Designing an antibody against a plasmid stabilization protein from Planctomycetia

Target sequence: MNGRISKRRAAERDLVDVFHYYLSKKTLKTARGFLTQAEATFERLAKMPSLGTRYHLPGRDDVEVRYMPISRFRMYIVFYRPATDGVEILRVIHGARDIESLAGLHPG

Starting antibody Fv, numbered sequentially along each chain: VH: EVQLVESGGGLVQPGGSLRLSCAASGFTSLFVFTHWVRQAPGKGLEWVAYIYGEKQSPSYADSVKGRFTISADTSKNTAYLQMNSLRAEDTAVYYCARQNIKVSNGGAEFYWGQGTLVTVSS VL: DIQMTQSPSSLSASVGDRVTITCRASQSIGNYLAWYQQKPGKAPKLLIYSASSLQSGVPSRFSGSRSGTDFTLTISSLQPEDFATYYCQQDYSIFWTFGQGTKVEIK

All structures and outcomes here are computed predictions, not measurements.

Problem: Round 1 makes light-chain S93T in CDR-L3. How does it compare with the starting design?

Solution: The modelled interface improves, and this variant becomes the template. Serine had no steady contact, whereas threonine, larger by a methyl group, grazes target Leu23 and Lys26. Heavy-chain Val103 also moves from target Lys7 to Leu15, a more natural hydrophobic partner, which may contribute.

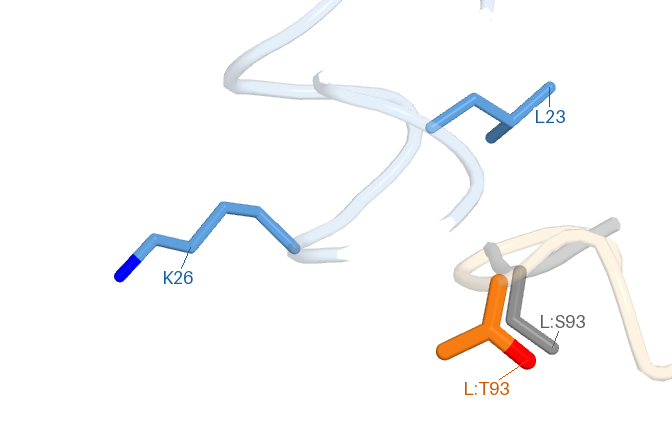
Light-chain S93T near target Leu23 and Lys26, with the old side chain gray, the new one orange and target residues blue. In every panel, a dashed line is a polar contact in that particular model; some don't hold up in repeat predictions, and the text doesn't count them.

Problem: What does the neighboring light-chain mutation I94L do in round 2?

Solution: Predicted binding is much weaker, so the template stays. Both isomers rest against target Leu23, but heavy-chain Tyr50, Val103 and Gly106 lose contacts with target His20, Leu15 and Arg32, respectively. Light-chain Tyr32 gains a hydrogen bond to that arginine, apparently too little to compensate.

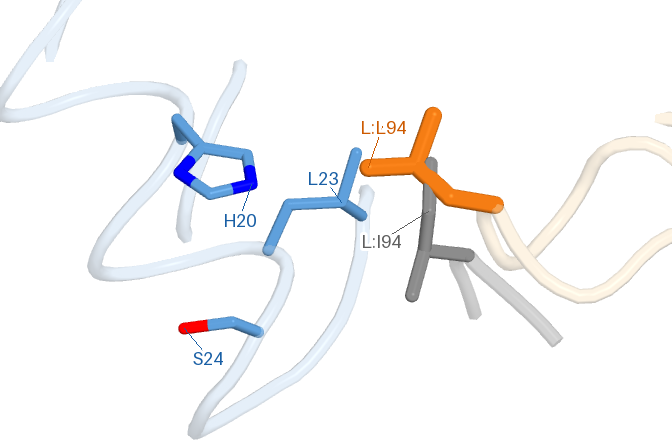
Light-chain I94L with target His20, Leu23 and Ser24.

Problem: Round 3 combines heavy-chain E54R/V103M with light-chain F95S. What follows?

Solution: The modelled interface deteriorates, and the set is dropped. In CDR-H2, Arg54 forms a salt bridge with target Asp17 but sits near the like charge of target Arg13. In CDR-H3, Met103 reaches beyond target Leu15 to Glu12 and Val16. Light-chain Ser95 loses phenylalanine's faint touch on target Ser24. These effects cannot be separated here.

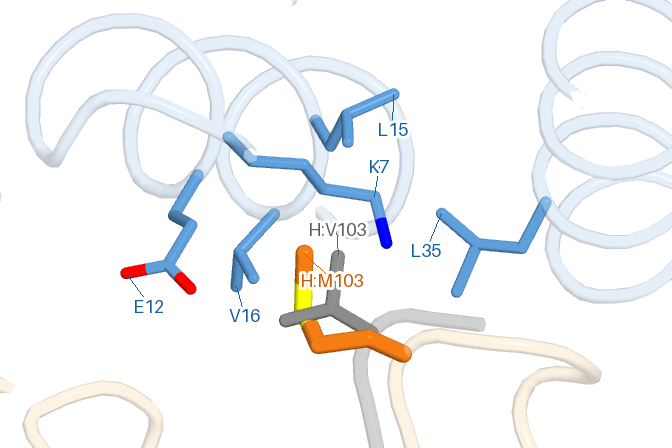
Heavy-chain V103M with target Lys7, Glu12, Leu15, Val16 and Leu35.

Problem: How does heavy-chain V103M fare alone in round 4?

Solution: It is predicted to weaken binding greatly and is not kept. Methionine adds target Glu12 to the Leu15 contact, but heavy-chain Leu30 and Phe31 lose target Arg9 and Arg13, respectively. In this pose, the longer side chain may unsettle CDR-H1.

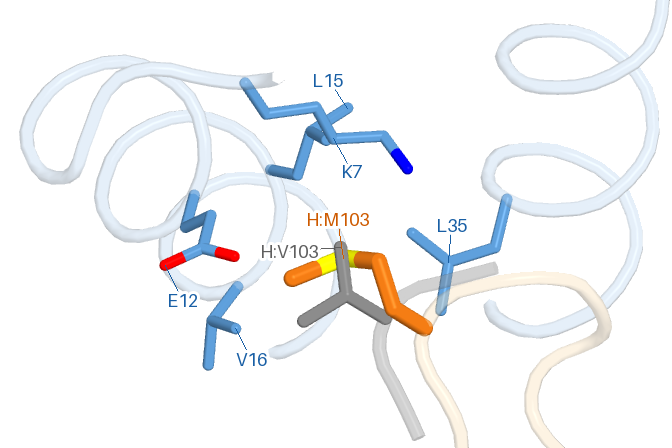
Heavy-chain V103M with target Lys7, Glu12, Leu15, Val16 and Leu35.

Problem: Round 5 replaces an aromatic ring in CDR-L3 through light-chain Y92L. What is the effect?

Solution: Predicted binding is about the same, and the template stands. Either residue lies against target Thr27 and makes a backbone hydrogen bond with target Leu28, an interaction that needs no ring.

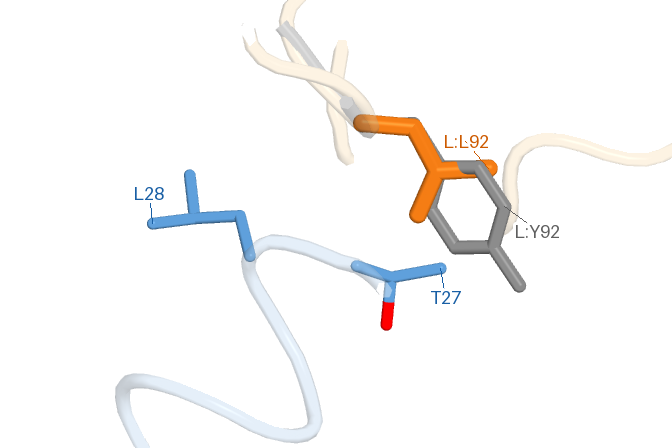
Light-chain Y92L with target Thr27 and Leu28.

Problem: What happens with heavy-chain F33N/N105F and light-chain Y32F in round 6?

Solution: The modelled interface deteriorates sharply, and all are discarded. No reliable pose emerges, so only the old contacts can guide us. Heavy-chain Phe33 lay against target Phe19 and His20, which a small polar asparagine would probably cover poorly. Heavy-chain Asn105 skimmed target Arg32, Leu35 and Thr36, while light-chain Tyr32 met target Leu28 and Lys29.

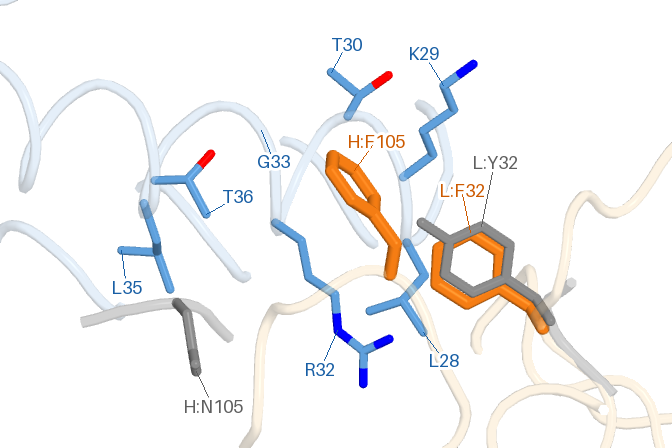
Light-chain Y32F and heavy-chain N105F, laid onto the earlier pose, near target Leu28, Lys29, Arg32, Leu35 and Thr36.

Problem: Round 7 introduces heavy-chain F33Q/Y52W/S104G. How does the design respond?

Solution: Predicted binding is far weaker, and the template is retained. The antibody cannot be placed with confidence. Phe33 again becomes polar, bulky tryptophan replaces a tyrosine that hydrogen-bonded to target Asp17, and glycine removes the side chain beside target Glu39. Any of these could matter.

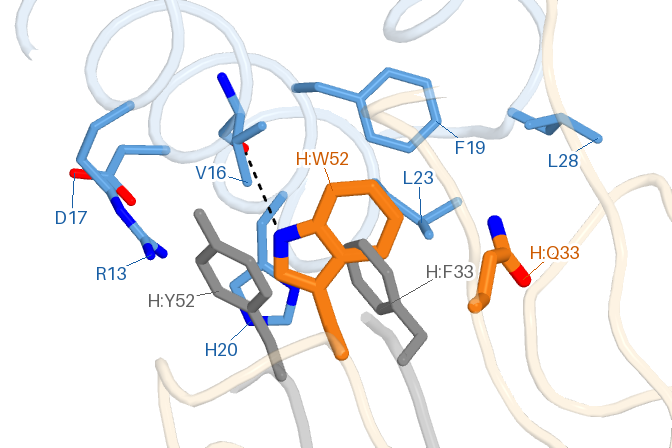
Heavy-chain Y52W and F33Q near target Val16, Asp17, Phe19 and His20.

Problem: What comes of heavy-chain F31E/K102L with light-chain Y32D in round 8?

Solution: The set is predicted to weaken binding severely and is left behind. The pose is uncertain. Heavy-chain Phe31 had covered target Glu12, Arg13 and Val16, and light-chain Tyr32 had met target Leu28 and Lys29, so carboxylates may be poor substitutes for these rings. Heavy-chain Lys102 had only brushed target Leu35.

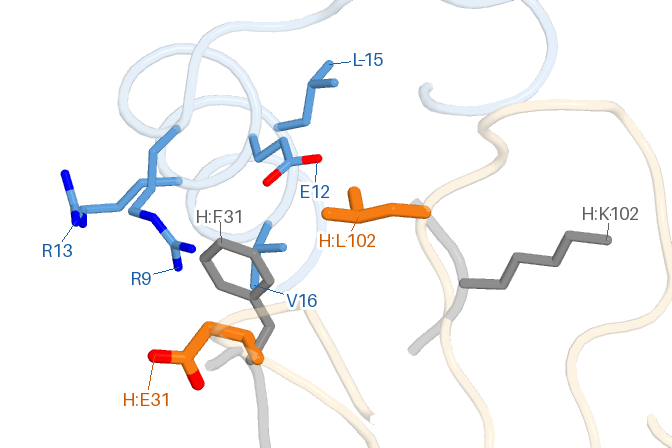
Heavy-chain F31E and K102L with target Arg9, Glu12, Arg13, Leu15 and Val16.

Problem: Round 9 joins heavy-chain L30W/V103E to light-chain T93W. What is predicted?

Solution: The modelled interface deteriorates greatly, leaving the template unchanged. No dependable structure results. Heavy-chain Glu103 would put a charge where valine met target Leu15, and the tryptophans might crowd target Arg9, Leu23 or Lys26. None of these possibilities is tested separately.

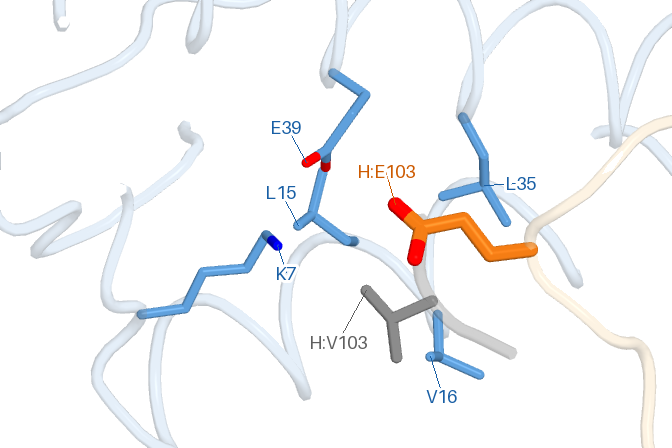
Heavy-chain V103E, laid onto the earlier pose, with target Lys7, Leu15, Val16, Leu35 and Glu39.

Problem: In round 10, heavy-chain L30K adds a positive charge to CDR-H1. What does it do?

Solution: Predicted binding hardly changes, and leucine stays. Lysine lies against target Arg9 as leucine did, despite their like charges. Its flexible chain may preserve the contact while letting the charged tip reach water.

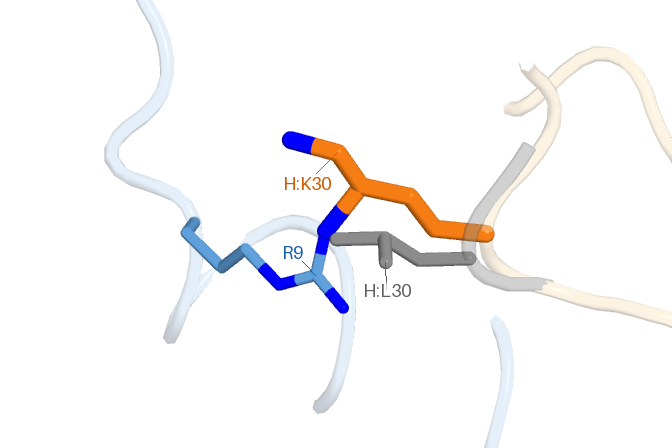
Heavy-chain L30K beside target Arg9.

Problem: How does heavy-chain Y52F/E54R/V103M perform in round 11?

Solution: The modelled interface improves, giving a new template in a shifted pose. Phe52 gives up tyrosine's hydrogen bond to target Asp17 and lies against target Val16, Phe19 and His20. Arg54 meets target Val16, and Met103 spans target Leu15, Leu35 and Glu39. Heavy-chain Leu30 and Phe31 move off target Arg9 and Arg13 toward Val16 and Leu15. The shift seems to give methionine a more hydrophobic setting than in round 4, but the credit belongs to the combination.

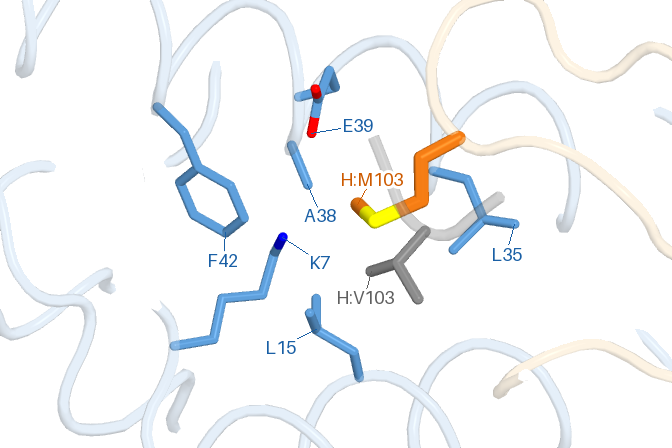
Heavy-chain V103M, with the old binder laid onto the new pose, near target Leu15, Leu35, Glu39 and Phe42.

Problem: Round 12 makes heavy-chain M103V/F110Y and light-chain T93S. Where does that lead?

Solution: Predicted binding is weaker, so the template holds. Heavy-chain Val103 loses target Leu15 and only grazes Leu35, Thr36 and Glu39, and heavy-chain Gly106 loses its hydrogen bond to target Arg32. Contacts at the other mutated positions are unchanged, making methionine's lost reach a plausible cause.

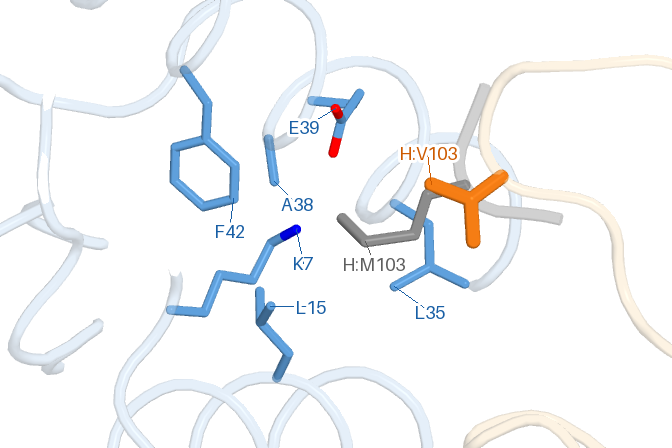
Heavy-chain M103V near target Leu15, Leu35, Glu39 and Phe42.

Problem: What do heavy-chain F52Y/Q56S and light-chain T93S produce in round 13?

Solution: The modelled interface deteriorates markedly, and they are set aside. Heavy-chain Tyr52 hydrogen-bonds to target His20 and meets Leu23, but leaves Val16 and Phe19. Heavy-chain Ser56 brushes target Leu23, while light-chain Ser93 loses a faint contact with target Leu28. Heavy-chain Phe31 also leaves target Leu15. The new contacts apparently cannot replace that hydrophobic packing.

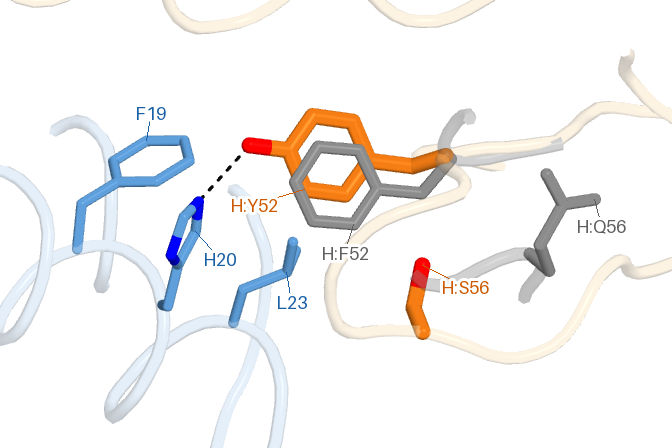
Heavy-chain F52Y and Q56S, with the old binder laid onto the new pose, near target Phe19, His20 and Leu23.

Problem: Round 14 tests heavy-chain F31I in CDR-H1. What is the result?

Solution: This mutation is predicted to weaken binding, and phenylalanine remains. The ring touched target Leu15, Val16, Phe19 and Leu35, whereas isoleucine keeps only Phe19 and Leu35. Both are hydrophobic, so size and shape probably make the difference.

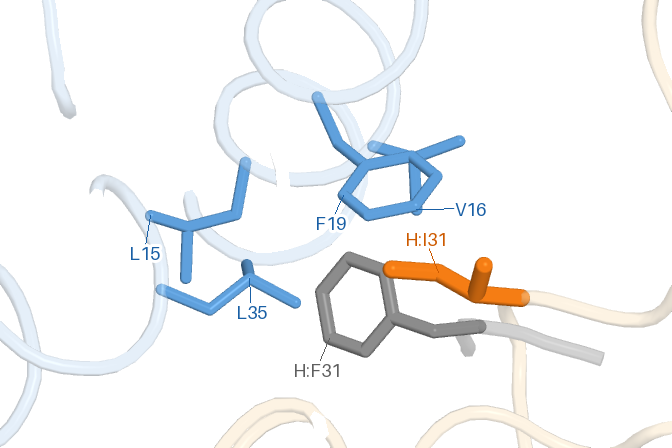
Heavy-chain F31I with target Leu15, Val16, Phe19 and Leu35.

Problem: What does heavy-chain M103L do in round 15?

Solution: Predicted binding is much weaker, and methionine is kept. The pose shifts, with leucine meeting target Glu12 and Val16 instead of Leu15, Leu35 and Glu39. Heavy-chain Phe31 loses target Leu15 and Phe19. A branched side chain may not fit where flexible, unbranched methionine does.

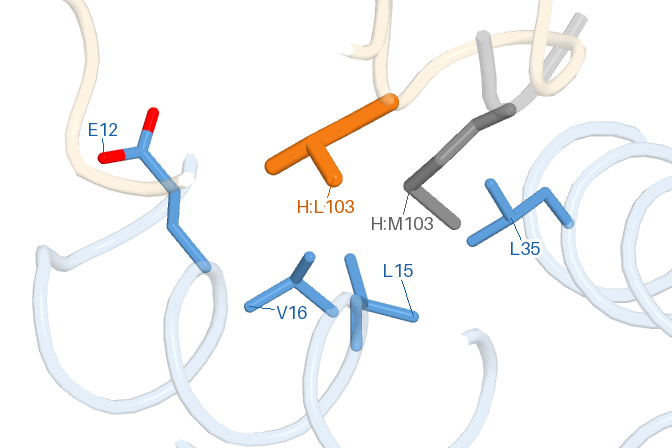
Heavy-chain M103L, with the old binder laid onto the new pose, near target Glu12, Leu15, Val16 and Leu35.

Problem: Round 16 makes heavy-chain G107S in CDR-H3. How does it compare?

Solution: The modelled interface is essentially unchanged, and the template carries on. Neither residue steadily touches the target, and the loop seems to tolerate a small side chain here.

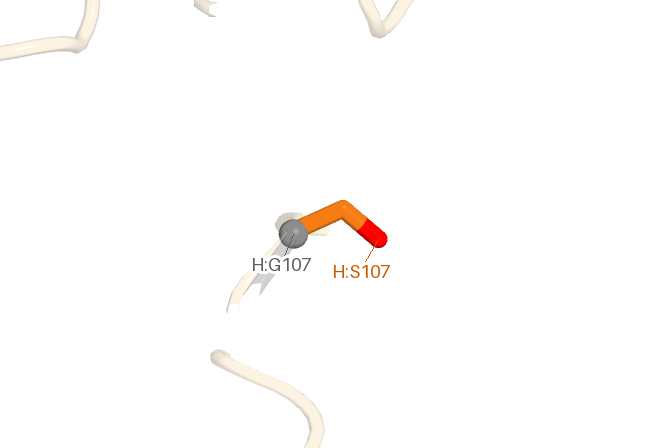
Heavy-chain G107S, with no target residue close enough to be drawn.

Problem: What is the effect of heavy-chain L30Y/F31I/Y50F in round 17?

Solution: Together they are predicted to weaken binding greatly, and none is adopted. Tyr30 loses leucine's contacts with target Glu12 and Val16, Ile31 holds only target Phe19, and Phe50 no longer brushes target Leu23. Heavy-chain Arg54 also approaches the like-charged target Arg13. F31I was unfavorable alone, and the others may add to the loss.

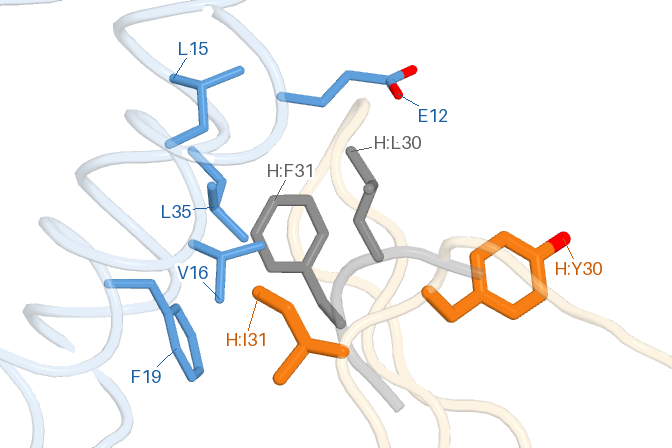
Heavy-chain F31I and L30Y with target Glu12, Leu15, Val16, Phe19 and Leu35.

Problem: Round 18 combines heavy-chain N105T/A108S with light-chain I94L. What happens?

Solution: Predicted binding is stronger, and this becomes the template. Heavy-chain Ser108 gains a hydrogen bond to target Arg32 that alanine's side chain could not make, while Thr105 grazes target Thr36 as asparagine did. Light-chain Leu94 adds target Leu23 to the Leu28 contact. Its contrast with round 2 may reflect the shifted pose or the accompanying mutations.

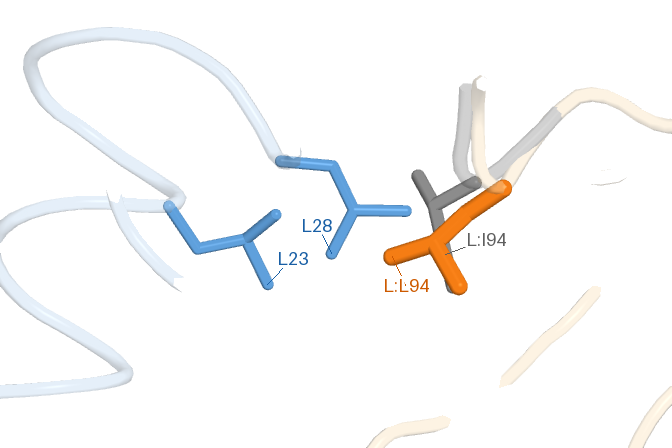
Light-chain I94L with target Leu23 and Leu28.

This variant is the best overall, carrying heavy-chain Y52F/E54R/V103M/N105T/A108S and light-chain S93T/I94L. Its interface is modelled with confidence, and predicted binding is far stronger than at the start.

Final sequence: VH: EVQLVESGGGLVQPGGSLRLSCAASGFTSLFVFTHWVRQAPGKGLEWVAYIFGRKQSPSYADSVKGRFTISADTSKNTAYLQMNSLRAEDTAVYYCARQNIKMSTGGSEFYWGQGTLVTVSS VL: DIQMTQSPSSLSASVGDRVTITCRASQSIGNYLAWYQQKPGKAPKLLIYSASSLQSGVPSRFSGSRSGTDFTLTISSLQPEDFATYYCQQDYTLFWTFGQGTKVEIK

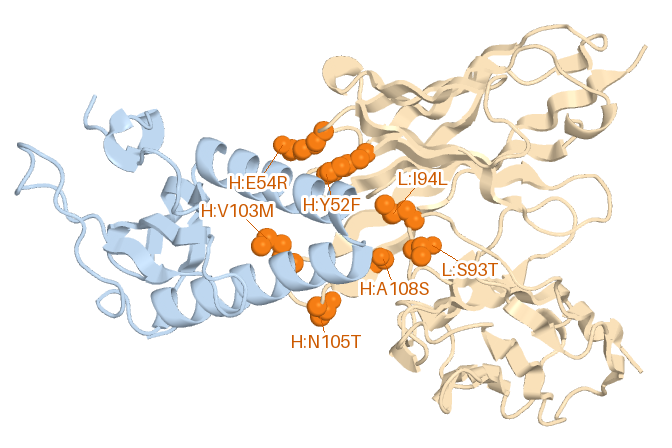
The final complex, with the target pale blue, the binder pale orange and side chains that differ from the start as orange spheres.

The predictions favor hydrophobic coverage of the target's helical Leu15, Val16, Phe19 and Leu35. Phenylalanines at heavy-chain 31, 33 and 52 provide it, together with Leu30 and a long, unbranched Met103. Single mutations support Phe31 and Met103 most directly. Light-chain Leu94 extends the coverage to target Leu23 and Leu28.

Around this patch, the predictions favor polar partners. Target Arg32 takes a salt bridge from light-chain Asp91 and hydrogen bonds from heavy-chain Ser108 and the backbones of heavy-chain Gly106 and light-chain Asp91 and Tyr92. Heavy-chain Lys55 pairs with target Asp17, and heavy-chain Ser57 hydrogen-bonds to target His20.

They disfavor shrinking heavy-chain Phe31, branching at heavy-chain 103 in the final pose and, on evidence from combinations only, polar or charged replacements for the contacting rings. They also caution against judging a mutation apart from its setting, since heavy-chain V103M and light-chain I94L each lower predicted binding alone yet belong to the best design.